Engineer: The target is a peptidyl-prolyl cis-trans isomerase from Bacteroidota, and its site poses a mixed chemical problem. Helices offer methionines, leucines and tyrosines that want nonpolar or aromatic cover. Glutamines among them want hydrogen bonds, and nearby lysines, arginines and aspartates punish a misplaced charge. How does one small protein satisfy all of that? Here are the two chains.

Target sequence: MKKVIYLVILVVLASCATDKDYIVTIHTTHGDMKAVLFDETPKHKENFIKLAKEGYFDSTLFHRVIKDFMIQGGDPNSKGTEPGARLGNGGPGYTVPAEFNKDLFHVKGALSAARQGDQVNPKKESSGSQFYIVQGKVWSEEELTVDMNKLGRAGQQMMQKPKNDSIKNMLINIYQTEGPNAYGKKLVELKDFIEEDMQVDVDKEIPQERLDAYTTIGGAPHLDDEYTVFGKVVEGLDVIDKIAAVETDRTDRPKENVVVTMEVEELPKKKITKLYGYEYPAEEK

Starting binder sequence: MAEFRVKGFTIKVEEDEDNTLRIEVEDDNGNRYVIEVDKSDRGIDEDINVHSIDRVQPSRVNGIRFIRITLKLDDGRKVPLFFMYFLRI

Predicted starting complex, target first:
Amino acid sequence: MKKVIYLVILVVLASCATDKDYIVTIHTTHGDMKAVLFDETPKHKENFIKLAKEGYFDSTLFHRVIKDFMIQGGDPNSKGTEPGARLGNGGPGYTVPAEFNKDLFHVKGALSAARQGDQVNPKKESSGSQFYIVQGKVWSEEELTVDMNKLGRAGQQMMQKPKNDSIKNMLINIYQTEGPNAYGKKLVELKDFIEEDMQVDVDKEIPQERLDAYTTIGGAPHLDDEYTVFGKVVEGLDVIDKIAAVETDRTDRPKENVVVTMEVEELPKKKITKLYGYEYPAEEK
Amino acid sequence: MAEFRVKGFTIKVEEDEDNTLRIEVEDDNGNRYVIEVDKSDRGIDEDINVHSIDRVQPSRVNGIRFIRITLKLDDGRKVPLFFMYFLRI
């Protein structure tokens, strides 16, 4: 009798402990964003929640902003700095091991961890505090099914051949008059020619789920599998665009500070789904 | 072999055994990009090498770094090269 009662109580308590989750409200001088953090990235989730609850992010800035790409914050050295100060090196004195997941990728609104480059960080460990939110853009299928690094290298080599001088002069003119985005787009249009001329394969396989998302929601696909995605913005996606559009200096720092504070709220998962439309993954069988 | 430092880039130029110029560009974050130029294909005499870097024009779009580098050869010719790679965060 007593042993059965204790077993039932333990099962009920365990179920209650797993039915709640966090909502992080990111207050900015341009409006509010609300984010959910993924259970699939537990080290990043635990760390971000801890720092947010401690006030670690309060008065920090979105100190690096690049339109059509991302907004970056979480440098504790950004607090109270005037525009023009050098930033991007701060953190809590530790890293977080990478938590790559194929189902978590850099769609618009993805919350992801910054990191140092591969040469000094071969394990691709995340900054303990620096994070970014993806703005990105909507991509065409042609752009997503091409390895842009391979295409760029092959295209440059193709242009070295005298027989291709007409194409080379056209590409130079596009770069000079229309800019580098138009140049890159033209290389994609020339893919089949470049592949035949250089005898290379620049095709890139992309999972259908990623293809569908990047052609509709948009994002930053080149970051996939290189940086840990640990959350998503579920409300205030328009605030990303407002911040991304601000005037910046040559280091990508906003000319007027974009100040951050954070609040953490714990809610039932069902309420989070109802309020924000976030669907929790099914339990793995 | 020649090495140049321009606008935060290290540009190394060397000639391979096959009369090919190898141009390596490295930024301050350790990103490396290499292009090879066959002198014969370009009508560049074997004894002509890179004299200097005429121009470096970096730009960025959608998380992609674009760099136009114009080489100046010993004979005064200018050779534009285009490098493209992804930004890090």

Analyst: One caution first: the structures are all modelled, and the binding outcomes are inferred from those models, not measured. The 89-residue binder meets the target mostly through its β-strands. In the starting model, binder F66 and F82 cover target tyrosines, while the loop at the end of the chain, R88 and I89, reaches a second area around target F69, D118 and Y227.

Engineer: Start with R68Y. R68 sits on strand 6, facing the target's helices. What does a tyrosine do there?

Analyst: It is predicted to strengthen binding, so Y68 joins the running best. R68 rests against target Y175 and Q176. Y68 keeps both neighbors and adds I172. A likely reason is that an aromatic ring suits this partly nonpolar, partly aromatic surface better than a charged chain does.

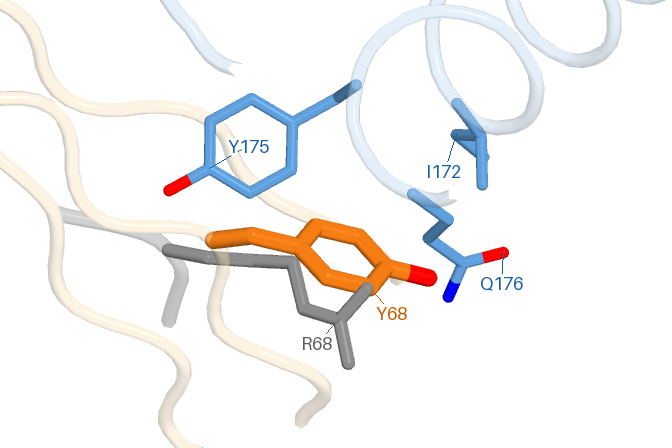
Close-up of R68Y, with the old side chain in gray, the new one in orange and target residues I172, Y175 and Q176 in blue. The close-ups each come from a single predicted structure, whose polar contacts are dashed; the text counts only contacts that most of the models share.

Engineer: Now three edits together: N62R + L81H + R88Y. N62 is in a loop near target K137, L81 is on strand 7, and R88 is in the final loop. How does the set fare?

Analyst: The calculation strongly disfavors it, and the running best stays as it was. Before the edits, N62 touches target K137, L81 makes only slight contact with Q156 and Q160, and R88 forms a salt bridge with D118 plus a backbone hydrogen bond to R64. Afterwards the model no longer places the binder reliably, so there are no new contacts to interpret. Losing the R88 charge that pairs with D118 may contribute, as may bringing a positive R62 toward K137, but the set can't separate them.

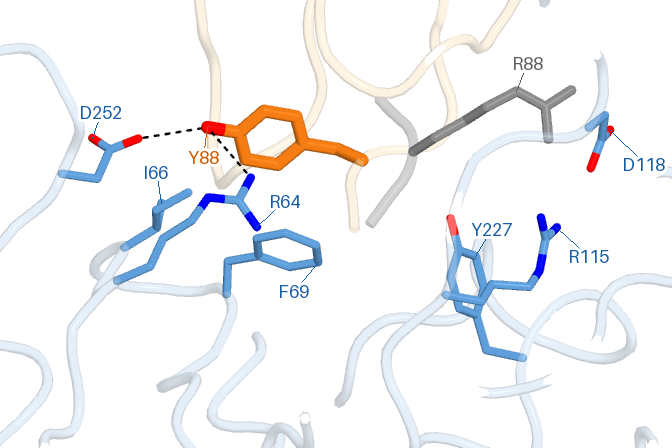
Close-up of R88Y, with target residues R64, I66, F69, R115, D118, Y227 and D252.

Engineer: Next, a single edit on strand 4: I35L. I35 lies against target Q156. Does the shape of the side chain matter?

Analyst: Hardly, it seems: the variant is neutral in silico, and I35 stays. L35 keeps the contact with target Q156. Isoleucine and leucine are similar in size and equally nonpolar, which probably explains the tie. Elsewhere, binder I89 loses its contact with target Y227, with no visible cost.

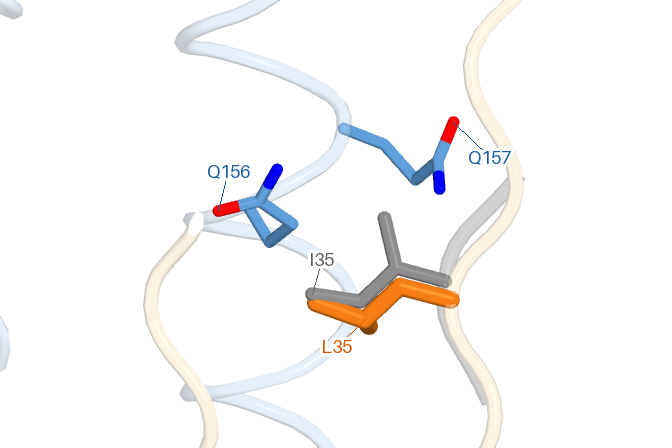
Close-up of I35L, with target residues Q156 and Q157.

Engineer: What about E36Y + F66E + Y68N? That changes one residue on strand 4 and two on strand 6.

Analyst: This variant falls far behind the running best in silico, and none of it is kept. E36 starts with only light contact to target Q157 and Q160. F66 covers Y175, P180 and Y183, and Y68 covers I172, Y175 and Q176. With the edits, the predicted placement breaks down. Two aromatic side chains give way to polar ones on a surface rich in tyrosine, which is a plausible cause, though the edits are not tested separately here.

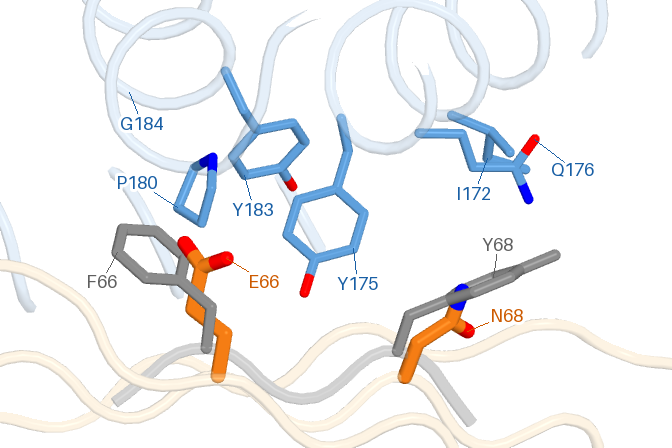
Close-up of F66E and Y68N, with target residues I172, Y175, Q176, P180, Y183 and G184.

Engineer: Then take position 68 by itself: Y68K. Lysine is long and flexible. Can it cover the same ground?

Analyst: It is expected to hurt, and by a large margin, so Y68 remains. Of the three target residues that Y68 touches, K68 keeps only Y175; I172 and Q176 are lost. Binder R42 picks up Q160, while P80 drops its contact with K168. The probable reason is that lysine's slim, charged chain can't replace the broad face of an aromatic ring. The original arginine was workable here, but it too ranked below tyrosine.

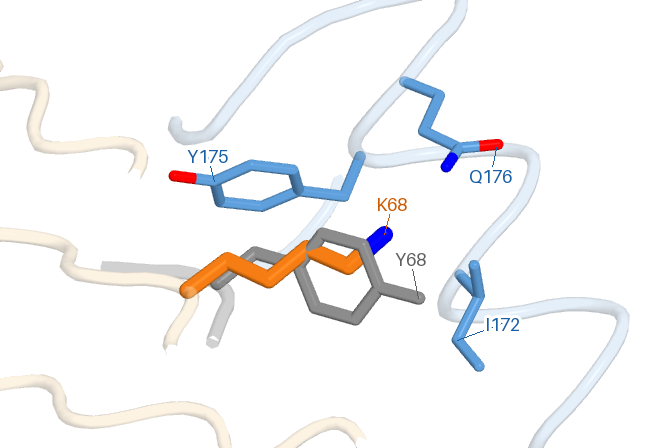
Close-up of Y68K, with target residues I172, Y175 and Q176.

Engineer: Move to the far end of the binder: F86E + I89V. F86, on strand 7, touches target M148, N149 and H222. I89, in the final loop, sits among F69, M70, A114, Y132, L223 and Y227.

Analyst: The pair outperforms the running best in silico, and both edits are carried forward. E86 keeps all three of F86's neighbors and gains a backbone hydrogen bond to target N149. V89 gives up A114 but keeps the other five, along with its backbone hydrogen bonds to R115 and Y227. One inference is that a polar side chain is at home at 86, beside N149 and H222, while valine is still nonpolar enough for the pocket at 89. Which edit brings the gain is unresolved.

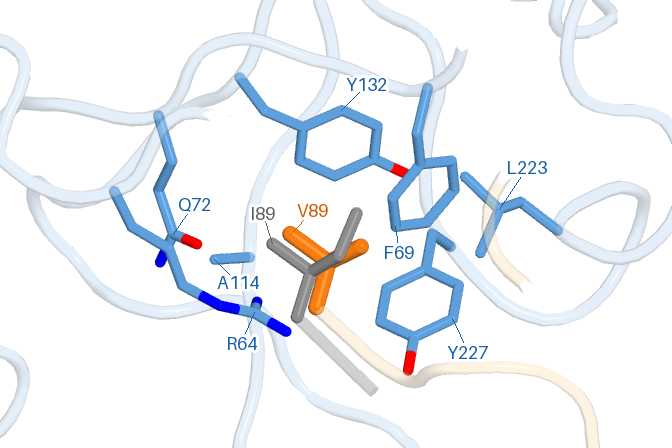
Close-up of I89V, with target residues R64, F69, Q72, A114, Y132, L223 and Y227.

Engineer: Now I35M + F82N + E86L. F82 is the aromatic residue on strand 7, and the other two positions are ones we've already met.

Analyst: The set is predicted to weaken binding severely, so the running best is unchanged. F82 begins with a backbone hydrogen bond to target Q156 and contacts with M159, I172, Y175 and Y183. I35 touches Q156, and E86 sits by M148, N149 and H222. None of this can be traced in the new model, which has no dependable placement. Replacing a large aromatic side chain with small, polar asparagine is the most suspicious change, but blame can't be assigned from this set alone.

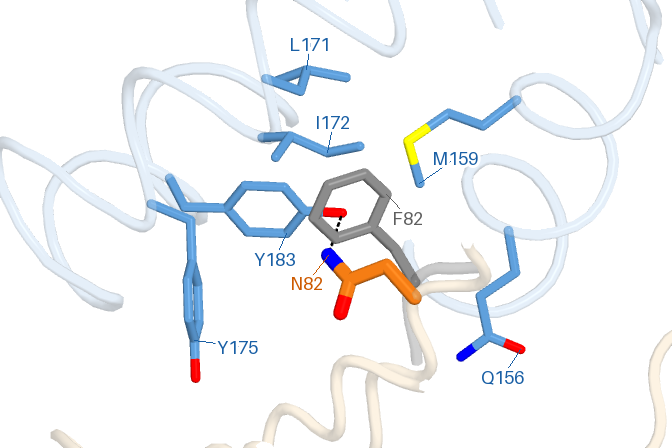
Close-up of F82N, with target residues Q156, M159, L171, I172, Y175 and Y183.

Engineer: The next variant is N29R + D41L + S59A. N29 is in a loop with no steady target contact, D41 is in a loop beside target P162, and S59 on strand 5 hydrogen-bonds to Y175. What happens when all three change?

Analyst: Together they are favored by the calculation, and all three enter the running best. R29 now reaches target R64, although the two carry like charges. L41 leaves P162 for Q160, and A59 trades the hydrogen bond to Y175 for contact with P180. The backbones of binder E36 and D38 also gain hydrogen bonds to Q160. Some contacts disappear, including the one between P80 and K168. Small, nonpolar alanine plausibly suits the proline, but the improvement belongs to the trio, not to any one edit.

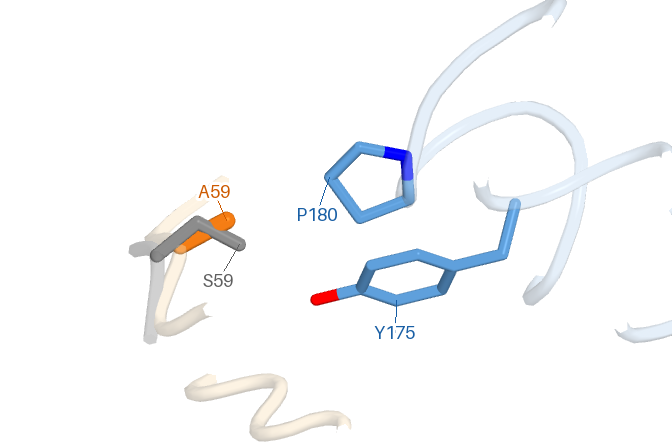
Close-up of S59A, with target residues Y175 and P180.

Engineer: Consider I67V + L81V + R88S. I67 on strand 6 and L81 on strand 7 make only glancing contact with target Y175 and Q156, while R88 has its salt bridge to D118.

Analyst: The set underperforms badly in silico, and the running best holds. V67 has no steady contact, and V81 still grazes Q156. S88 keeps the backbone hydrogen bond to target R64 but loses the salt bridge to D118. Around Q160, the backbone hydrogen bonds from binder E36 and D38 vanish, as does L41's contact. Serine carries no charge to pair with D118, so R88S is the leading suspect, though not a proven one.

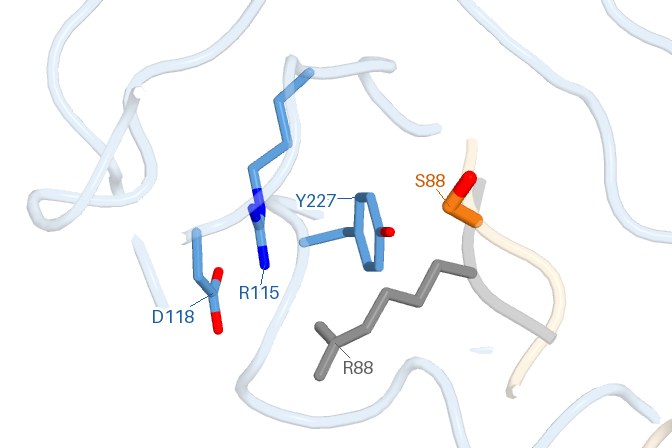
Close-up of R88S, with target residues R115, D118 and Y227.

Engineer: Can one of those be separated out? Take L81V alone.

Analyst: On its own it makes no real difference to predicted binding, so L81 is retained. Leucine and valine both touch target Q156 only lightly. Both are nonpolar, and so little contact probably leaves little to lose. That means L81V by itself doesn't account for the previous collapse; the cause lies with I67V, R88S or the combination.

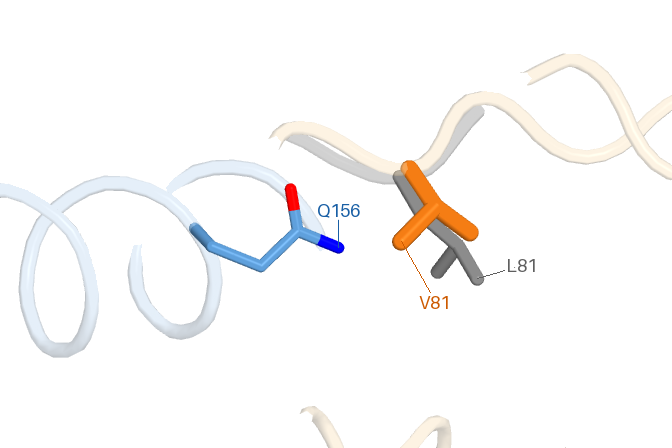
Close-up of L81V, with target residue Q156.

Engineer: Then E36L + R55Q. E36 on strand 4 bonds to target Q160 through its backbone, and R55 on strand 5 lightly touches Q176.

Analyst: The calculation sees no meaningful change, and neither edit is adopted. L36 has backbone hydrogen bonds to both Q157 and Q160, and Q55 touches Q176 as lightly as R55 did. Binder Y68 loses its contact with Q176. Since position 36 works through its backbone, swapping its side chain may simply matter little.

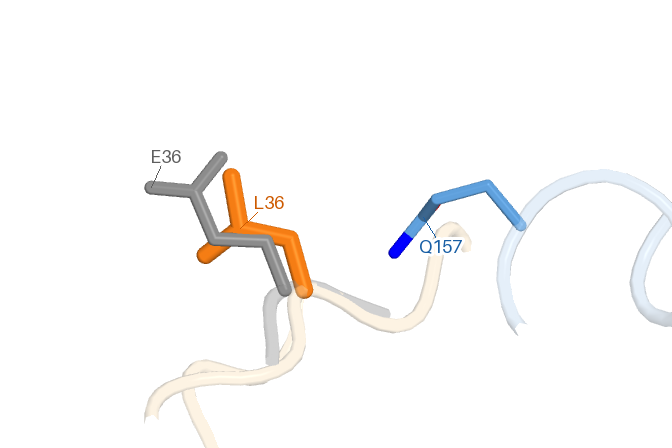
Close-up of E36L, with target residue Q157.

Engineer: Now K7Q + N62A + I64Y. K7 is in a loop near target R250, N62 is in a loop by K137, and I64 on strand 6 touches M148. Is there more to win with a larger ring at 64?

Analyst: Not by this prediction: the variant lands level with the running best, which stays. Q7 has no steady contact. A62 touches D68, K137 and W139, and Y64 reaches W139 as well as M148. Against that, binder M84 loses G152 and L187, and E86 loses M148. The new contacts and the lost ones may offset each other.

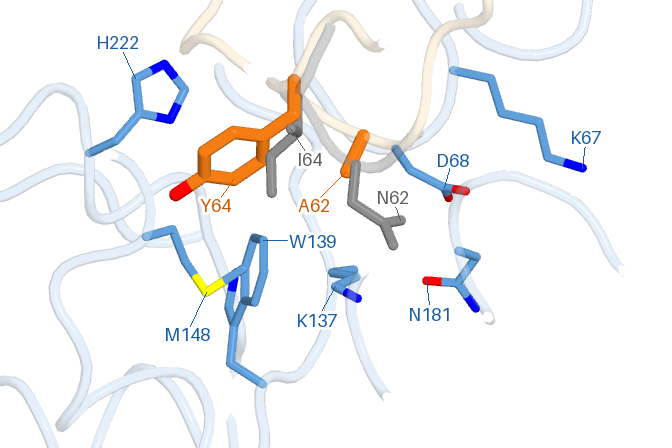
Close-up of N62A and I64Y, with target residues K67, D68, K137, W139, M148, N181 and H222.

Engineer: Return to strand 7 with one edit, F82P. Proline is nonpolar too. Is that enough?

Analyst: It isn't: the edit is predicted to weaken binding drastically, and F82 stays. F82 touches target M159, I172, Y175 and Y183 and has a backbone hydrogen bond to Q156. With P82, the model gives no trustworthy placement. Proline lacks the aromatic ring and fits poorly within a β-strand, so both the contacts and the strand itself may suffer.

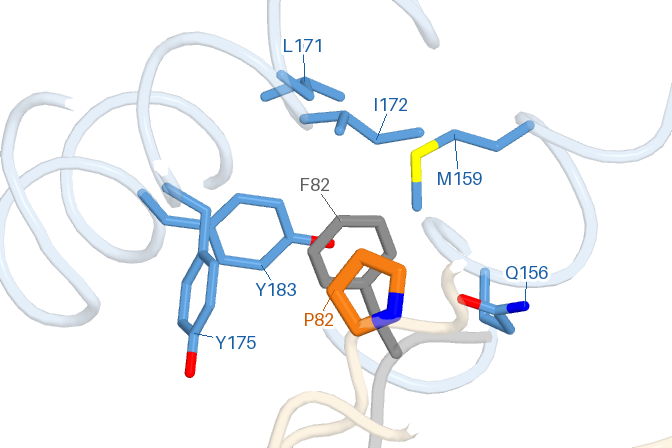
Close-up of F82P, with target residues Q156, M159, L171, I172, Y175 and Y183.

Engineer: And R29W, in the loop where R29 sits close to target R64?

Analyst: Predicted binding stays about where it was, so R29 is kept. W29 still touches R64 and removes the like charge, yet no further contact appears. The contacts don't show why that relief brings no benefit.

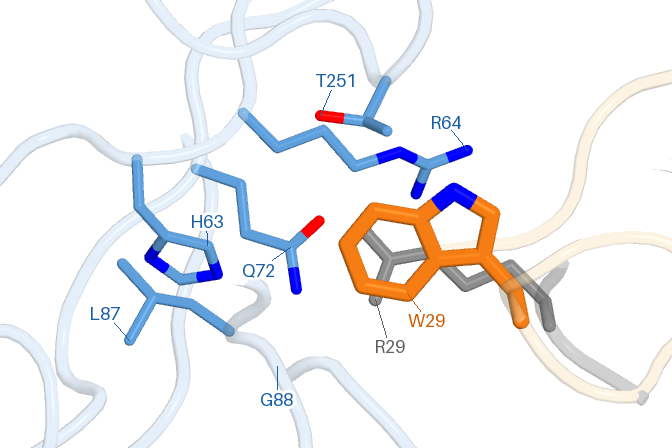
Close-up of R29W, with target residues H63, R64, Q72, L87, G88 and T251.

Engineer: Which design stands as the overall best, and how far has it moved from the start?

Analyst: The overall best carries R68Y, F86E, I89V, N29R, D41L and S59A. It is predicted to bind far better than the starting design, with an interface that is modelled confidently.

Final binder sequence: MAEFRVKGFTIKVEEDEDNTLRIEVEDDRGNRYVIEVDKSLRGIDEDINVHSIDRVQPARVNGIRFIYITLKLDDGRKVPLFFMYELRV

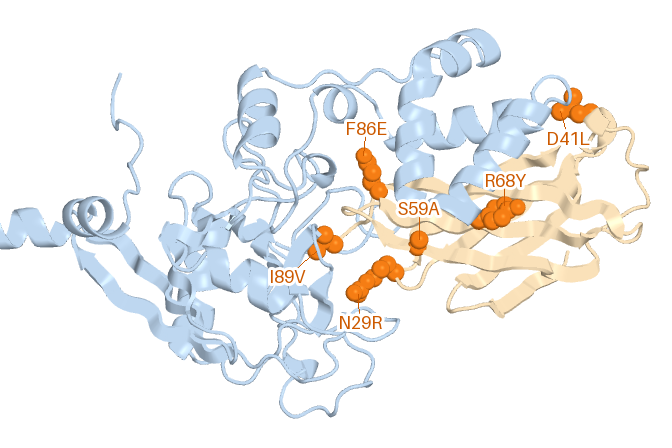
The whole final complex, with the target in pale blue, the binder in pale orange and the side chains that differ from the start as orange spheres.

Engineer: So what does this target want from a binder?

Analyst: The predictions favor aromatic side chains over the helical surface. At 82, phenylalanine looks essential: proline alone is ruinous, and asparagine appears in a set that fails. At 68, tyrosine beats arginine, and lysine is much worse. Phenylalanine at 66 is worth keeping near target Y175, P180 and Y183, though glutamate there was tried only alongside other edits.

At the far end, the predictions favor keeping R88 for its salt bridge with target D118. Both sets that replace it fail, but neither isolates it. A nonpolar residue suits 89, where valine is part of an improved pair. Glutamate at 86 belongs to that same pair, so its own share is unknown. Leucine at 41 and alanine at 59 likewise arrive in a winning group.

Other positions are forgiving. Isoleucine or leucine serves at 35, leucine or valine at 81, and arginine or tryptophan at 29. At 36, where the backbone does the bonding, leucine is tolerated alongside R55Q. What to avoid is trading the aromatic residues at 68 and 82 for slim, small or polar ones, putting proline into the strand at 82, and giving up the charge at 88 without testing that edit alone.